Interviewer: How does a nanobody grip a patch of β-strands and loops, where greasy side chains sit among backbone hydrogen-bonding groups and charges? That is the problem posed by the L-rhamnose-binding lectin ELEL-1-like from Branchiostoma.

The target sequence, possibly a single domain: MKTFVVLAFVLAAFFAPSEQLNIVTCEHRTMVLTCGAEEEMVVVAANYGRTSSSPCGGPIQNLRCYAGNSLRIVRNDCNGKSACRVTASNAVFGDPCVGTFKYLEVSYYCRRPL

The starting nanobody: QVQLQESGGGLVQPGGSLRLSCAASGRIYSTDLMSWFRQAPGKEREFVATAAWGNDVTFYADSVQGRFTVSRDNAKNTVYLQMNSLKPEDTAVYYCAIGYGAVDPSNYPYWGQGTQVTVSS

Folding the sequences together gives this model.
Amino acid sequence: MKTFVVLAFVLAAFFAPSEQLNIVTCEHRTMVLTCGAEEEMVVVAANYGRTSSSPCGGPIQNLRCYAGNSLRIVRNDCNGKSACRVTASNAVFGDPCVGTFKYLEVSYYCRRPL
Amino acid sequence: QVQLQESGGGLVQPGGSLRLSCAASGRIYSTDLMSWFRQAPGKEREFVATAAWGNDVTFYADSVQGRFTVSRDNAKNTVYLQMNSLKPEDTAVYYCAIGYGAVDPSNYPYWGQGTQVTVSS
């Protein structure tokens, strides 16, 4: 009887990523991020500034506008929580580009704590 | 796909109270916000209050804080707005909406038809 070597299949689970939410909030407005009560949020990207002419109206003089502290600020306010609020403002992030109307863009997902 | 139906609007005297209801048909996700907006004649639609669907978090516009209370009944797919100490400046069409992520109307793909609230002597 021939012995089969059982090759352990490391199944790379091909699944859609956990639902990742991408939220845009115009300058002067409040972003309200939520998960379920038994979930916590994980912020994966954030920028206060402008990298596209499409979101929000207002004056646009700079399409390479980044607040370098954006991810740190949003993670500090939101990571590990089931809800948080972040105001899209120069007071919170600084003004990375005077004269350009800005927006806050955040990507996050929710998970159950381990 | 979600459909929203508001009810409970009407005419009330200053200092009075009203309770609005919004019944949703369809699935509501734990990351959704069920929110109330209002629009007075000649003004932009403005945020009033939100209840998170998946937790007990609520958030209010400054103009209504302490006078209005939002609540939800997940079993009935319904959100409520209790409006107390009503003022003439609360006169508006009140809209129920479902969205996520912010209190800007642009974050809300689903809207009800609206219900009129009029505060007048």

Designer: All structures and binding changes here are computed predictions, not laboratory measurements. Numbering runs sequentially along each chain, not by an antibody scheme. Substitutions are always in the binder, and each trial is compared with the parent sequence, the best design so far.

Interviewer: What do Val57→Ile and Gly101→Tyr do?

Designer: They are predicted to be very harmful. Val57 in CDR2 rests on target Ala83, while Gly101 in CDR3 makes a backbone hydrogen bond with target Val32. The variant has no reliable binding pose. A ring may not fit where backbones meet, though either substitution could be responsible.

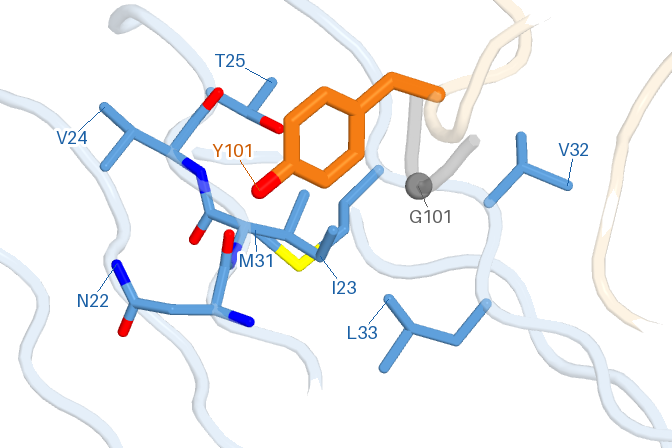
Gly101→Tyr on the parent's pose near target Ile23 and Val32, with the old side chain gray, the new one orange and the target blue. Throughout, dashed lines are the polar contacts of just the one model drawn; the text goes by what most predictions agree on, which may be fewer bonds.

Interviewer: And Ser30→Tyr with Gly54→Phe?

Designer: The prediction is again very harmful. Ser30 in CDR1 only grazes the target around Cys35, and Gly54 in CDR2 bonds to target Ala37, backbone to backbone. No convincing pose remains, perhaps because the rings crowd this loop.

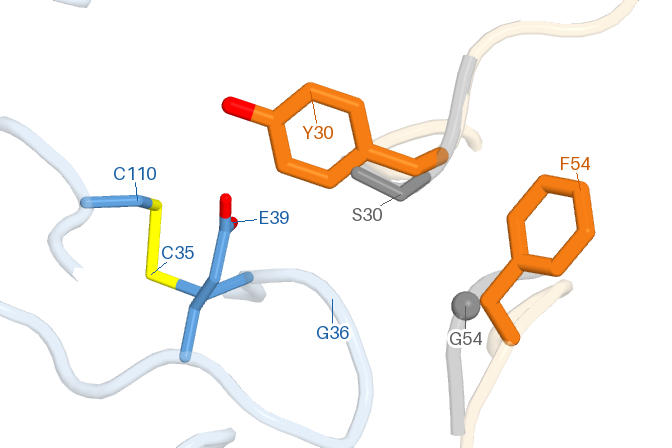
Ser30→Tyr and Gly54→Phe beside target Cys35, Gly36 and Glu39.

Interviewer: What about Ser30→Pro, Gly101→Tyr and Val103→Pro?

Designer: That set is predicted to be harmful, and its placement is uncertain. The parent's Val103 makes a backbone hydrogen bond with target Thr30. Proline lacks an amide hydrogen and restricts the backbone, so it may disrupt the pairing, but the other substitutions could also contribute.

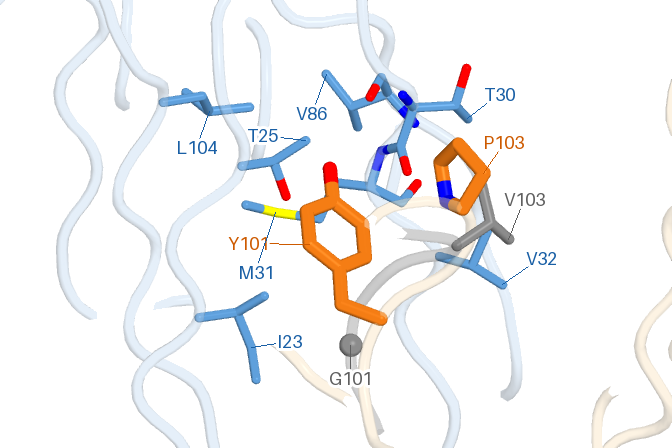
Gly101→Tyr and Val103→Pro on the parent's pose near target Thr30 and Val32.

Interviewer: How do Ala52→Lys and Asp104→Gln fare?

Designer: They come out as very harmful in the prediction, with no dependable pose. Ala52 just brushes target Thr34, and Asp104 forms a salt bridge with target Arg29. Glutamine gives up that charge pairing, and lysine may be too long.

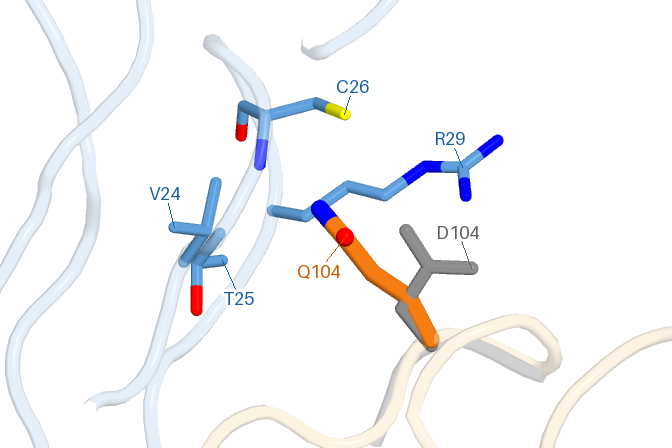
Asp104→Gln on the parent's pose near target Cys26 and Arg29.

Interviewer: Suppose we take Gly54→Ile, Asp104→Trp and Asn107→Trp?

Designer: Expect a very harmful effect. Asn107 lies lightly against target Ile23 and Val24. The variant adds bulk there and at two polar contacts, removes the acid facing target Arg29, and finds no credible pose.

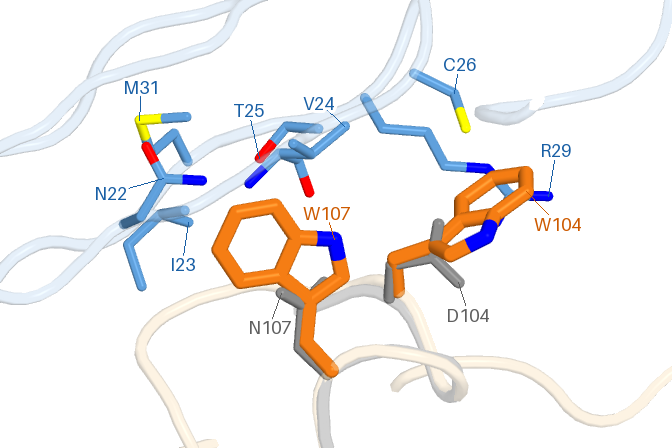
Asp104→Trp and Asn107→Trp on the parent's pose near target Ile23, Val24 and Arg29.

Interviewer: And Ser30→Pro, Thr31→Asp and Gly54→Arg?

Designer: These are predicted to be very harmful, leaving the pose unresolved. Thr31 normally touches target Leu21 and hydrogen-bonds through its backbone to target Thr34. A charge may sit poorly beside leucine, or position 54 may lack room.

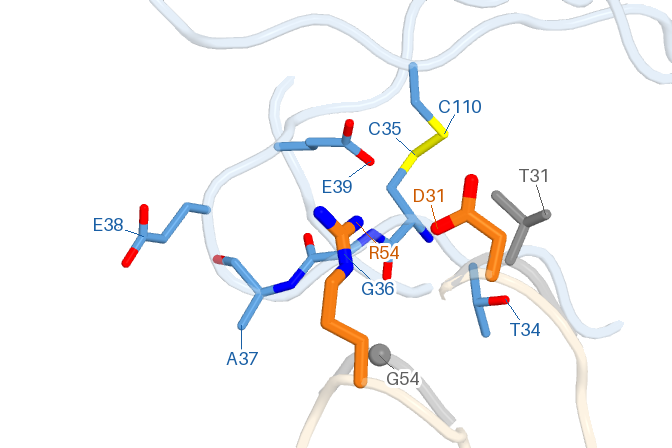
Thr31→Asp and Gly54→Arg on the parent's pose near target Thr34 and Ala37.

Interviewer: What does Ala102→Thr do alone?

Designer: It is predicted to be helpful, and joins the parent sequence. Alanine hardly reaches the target. Threonine lies against target Thr25 and hydrogen-bonds to it and to the backbone of target Thr30, which probably explains the gain.

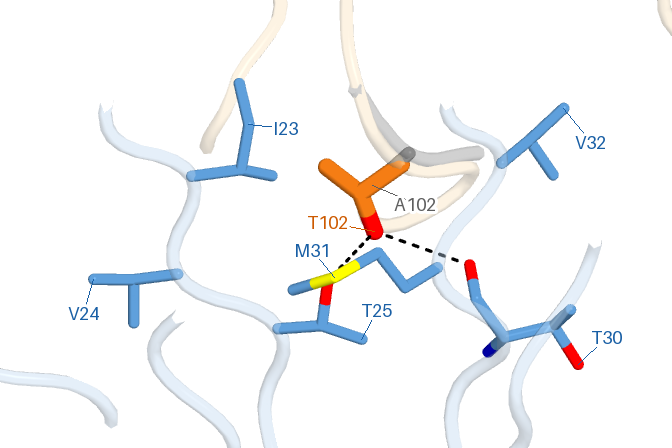
Ala102→Thr beside target Thr25 and Thr30.

Interviewer: And Asp104→Asn?

Designer: This one substitution is predicted to be very harmful. In the current parent, Asp104 rests against target Arg29; with asparagine, no trustworthy pose emerges. The side chains are similar in size, which suggests that the negative charge matters.

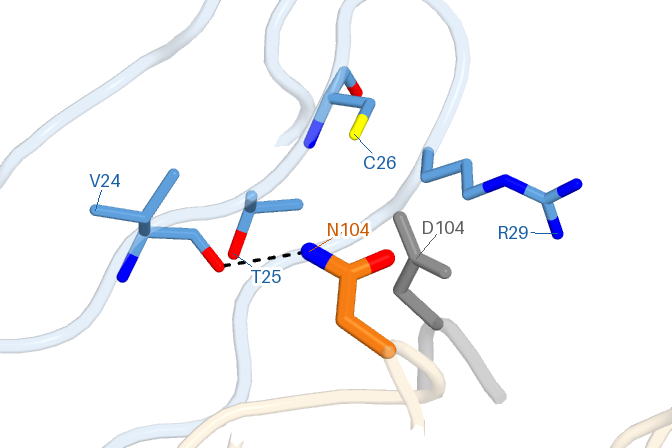
Asp104→Asn near target Cys26 and Arg29.

Interviewer: What happens with Val57→Glu and Tyr100→Leu?

Designer: The pair is modelled as very harmful. Val57 contacts target Ala83 and Tyr100 contacts target Ile23, but the variant cannot be placed reliably, so the contacts offer no explanation.

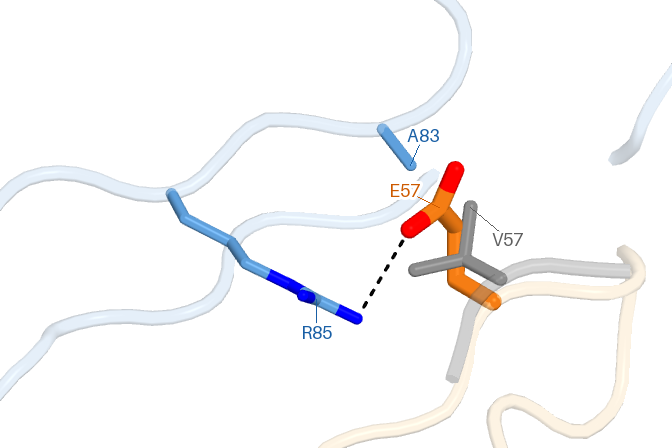
Val57→Glu near target Ala83 and Arg85.

Interviewer: How about Asp32→Tyr, Val57→Glu and Thr102→Ala?

Designer: Together they are predicted to be very helpful, and all enter the parent sequence. Glu57 keeps the contact with target Ala83 and adds a salt bridge to target Arg85, a plausible source of the gain. Position 32 has no consistent contact before or after. Ala102 trades threonine's hydrogen bonds for packing on target Val32. Elsewhere, Leu33 meets target Thr34 and Tyr100 reaches target Leu21, while Val103 lets go of target Thr30. Glu57 also appears in the previous trial, so context evidently counts.

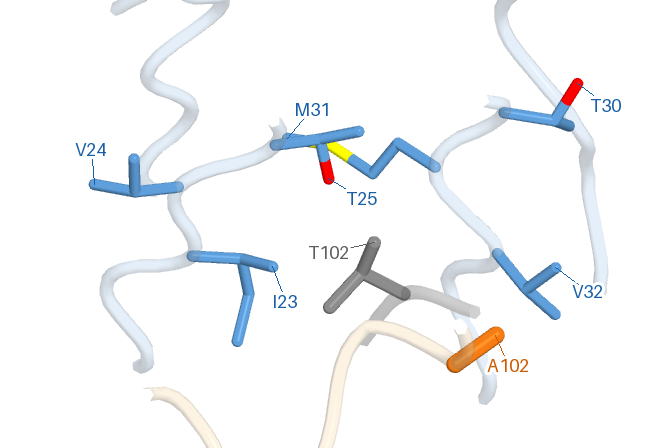
Thr102→Ala among target Thr25, Thr30 and Val32.

Interviewer: Then Asp104→Ala with Asn107→Asp?

Designer: The predicted effect is very harmful, with no settled pose. Asp104 now touches target Thr25, bonds to the backbone of target Cys26 and pairs with target Arg29. Alanine cannot make those side-chain bonds. Asn107 bonds to the backbone of target Val24, and aspartate may replace it poorly because it lacks the amide donor.

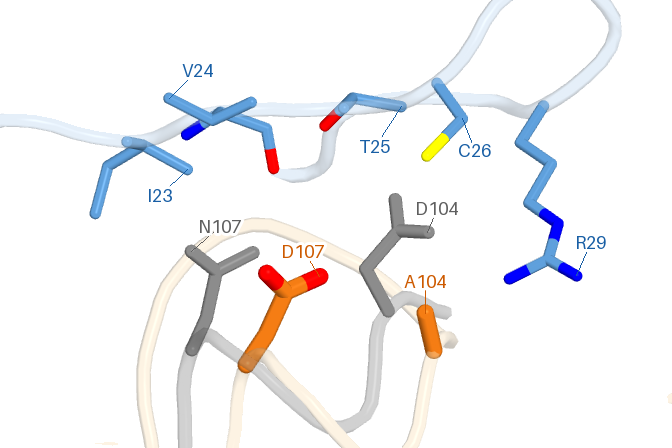
Asp104→Ala and Asn107→Asp near target Val24, Cys26 and Arg29.

Interviewer: And Glu57→Ala with Gly101→Pro?

Designer: Very harmful, by prediction, and the pose becomes doubtful. Alanine removes the salt bridge to target Arg85, and proline may break the backbone pairing with target Val32. Either could suffice.

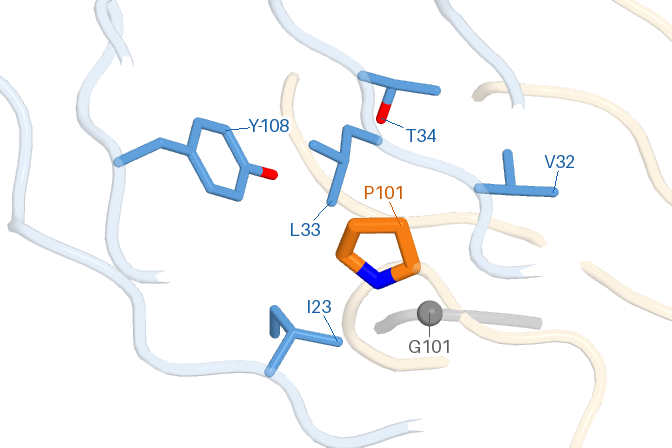
Gly101→Pro near target Ile23 and Val32.

Interviewer: What follows from Tyr100→Leu, Pro105→Val and Pro109→Lys?

Designer: They are predicted to be helpful and are carried forward. Leu100 retains tyrosine's contacts with target Leu21 and Ile23, a natural aliphatic match. Positions 105 and 109 make no lasting contact either way, though losing the prolines may relax CDR3. Thr31 gains contact with target Cys110, and Asn107 with target Ile23. No single substitution can take the credit.

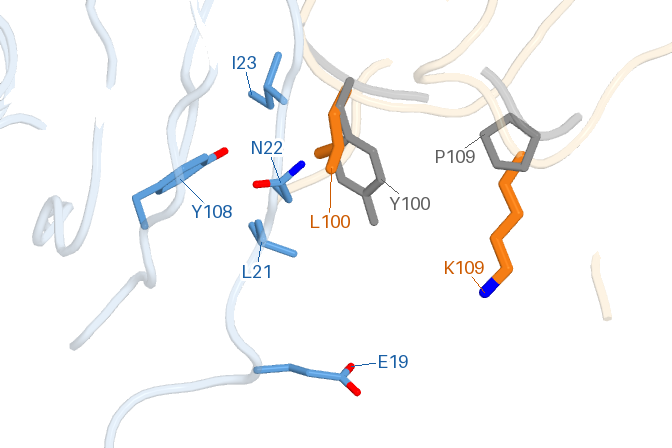
Tyr100→Leu and Pro109→Lys, with target Leu21 and Ile23.

Interviewer: And Tyr29→Ser with Phe59→Tyr?

Designer: The prediction calls these helpful, so the parent sequence takes both. Tyr59 keeps the ring against target Thr30, Val32 and Arg85 and adds a hydrogen bond to that threonine. Ala52 also settles onto target Thr34. Position 29 has no stable contact in either form, so the new hydroxyl at 59 is the likelier cause, though it is not tested alone.

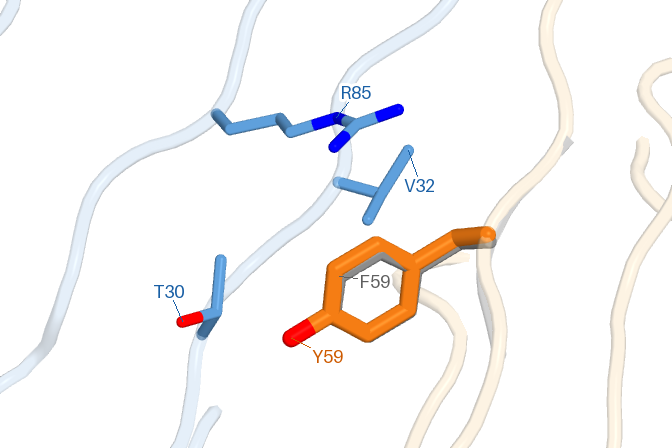
Phe59→Tyr against target Thr30, Val32 and Arg85.

Interviewer: What about Leu100→Tyr, Val103→Tyr and Asn107→Ser?

Designer: That combination is predicted to be very harmful. Tyr100 holds target Ile23 but loses target Leu21. Position 103 moves from target Arg29 to target Val32, and the shorter Ser107 loses its hold on target Ile23 and Val24. Both the Glu57 salt bridge and the Thr58 backbone bond to target Arg85 vanish, suggesting that the whole binder shifts.

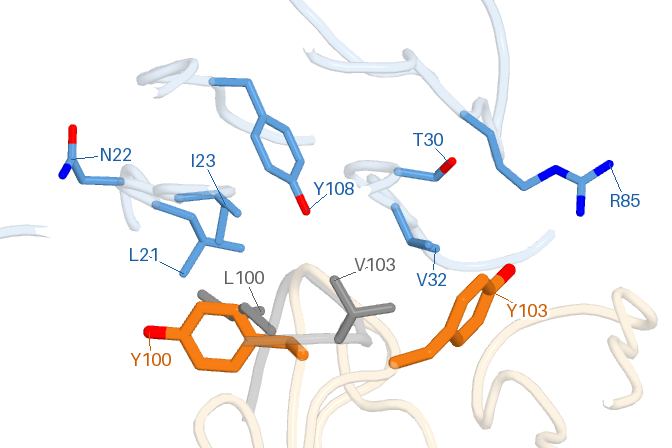
Leu100→Tyr and Val103→Tyr near target Leu21, Ile23 and Val32.

Interviewer: And Gly54→Leu, Asn55→Gln and Asp104→Tyr?

Designer: These are expected to be very harmful, with no clear pose. Asn55 touches target Ala37 and bonds to the backbones of target Cys35 and Ser82, which glutamine may overshoot. The glycine beside it and the acid facing target Arg29 are lost too, so the causes cannot be separated.

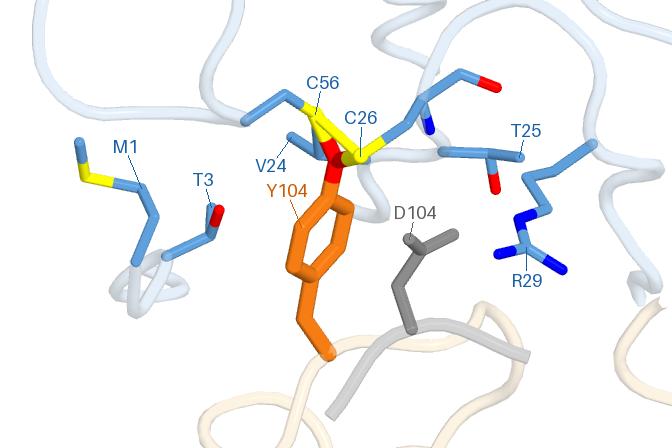
Asp104→Tyr near target Thr25, Cys26 and Arg29.

Interviewer: Which design comes out best overall?

Designer: The parent sequence carrying Tyr29→Ser, Asp32→Tyr, Val57→Glu, Phe59→Tyr, Tyr100→Leu, Pro105→Val and Pro109→Lys. It is predicted to bind far better than the start, with a confidently modelled interface.

Its sequence: QVQLQESGGGLVQPGGSLRLSCAASGRISSTYLMSWFRQAPGKEREFVATAAWGNDETYYADSVQGRFTVSRDNAKNTVYLQMNSLKPEDTAVYYCAIGLGAVDVSNYKYWGQGTQVTVSS

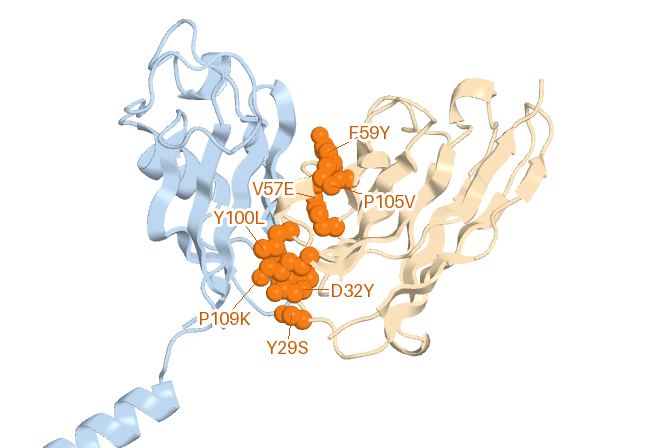
The final complex, target pale blue and binder pale orange, with side chains that differ from the start as orange spheres.

Interviewer: So what does this target want from a binder?

Designer: The predictions favor acids facing its arginines: Asp104 at target Arg29 and, in the right context, Glu57 at target Arg85. They favor Tyr59 across target Thr30 and Val32, with Leu100 and Thr31 against target Leu21. Gly54 and Gly101 suit the close backbone pairings, while Asn55 and Asn107 supply short amides that reach the target's backbone. Position 102 takes a small side chain, alanine in the best design.

Above all, the predictions argue against removing the charge at 104. They also disfavor bulk at either glycine and proline at 101 or 103, though those substitutions only appear alongside others.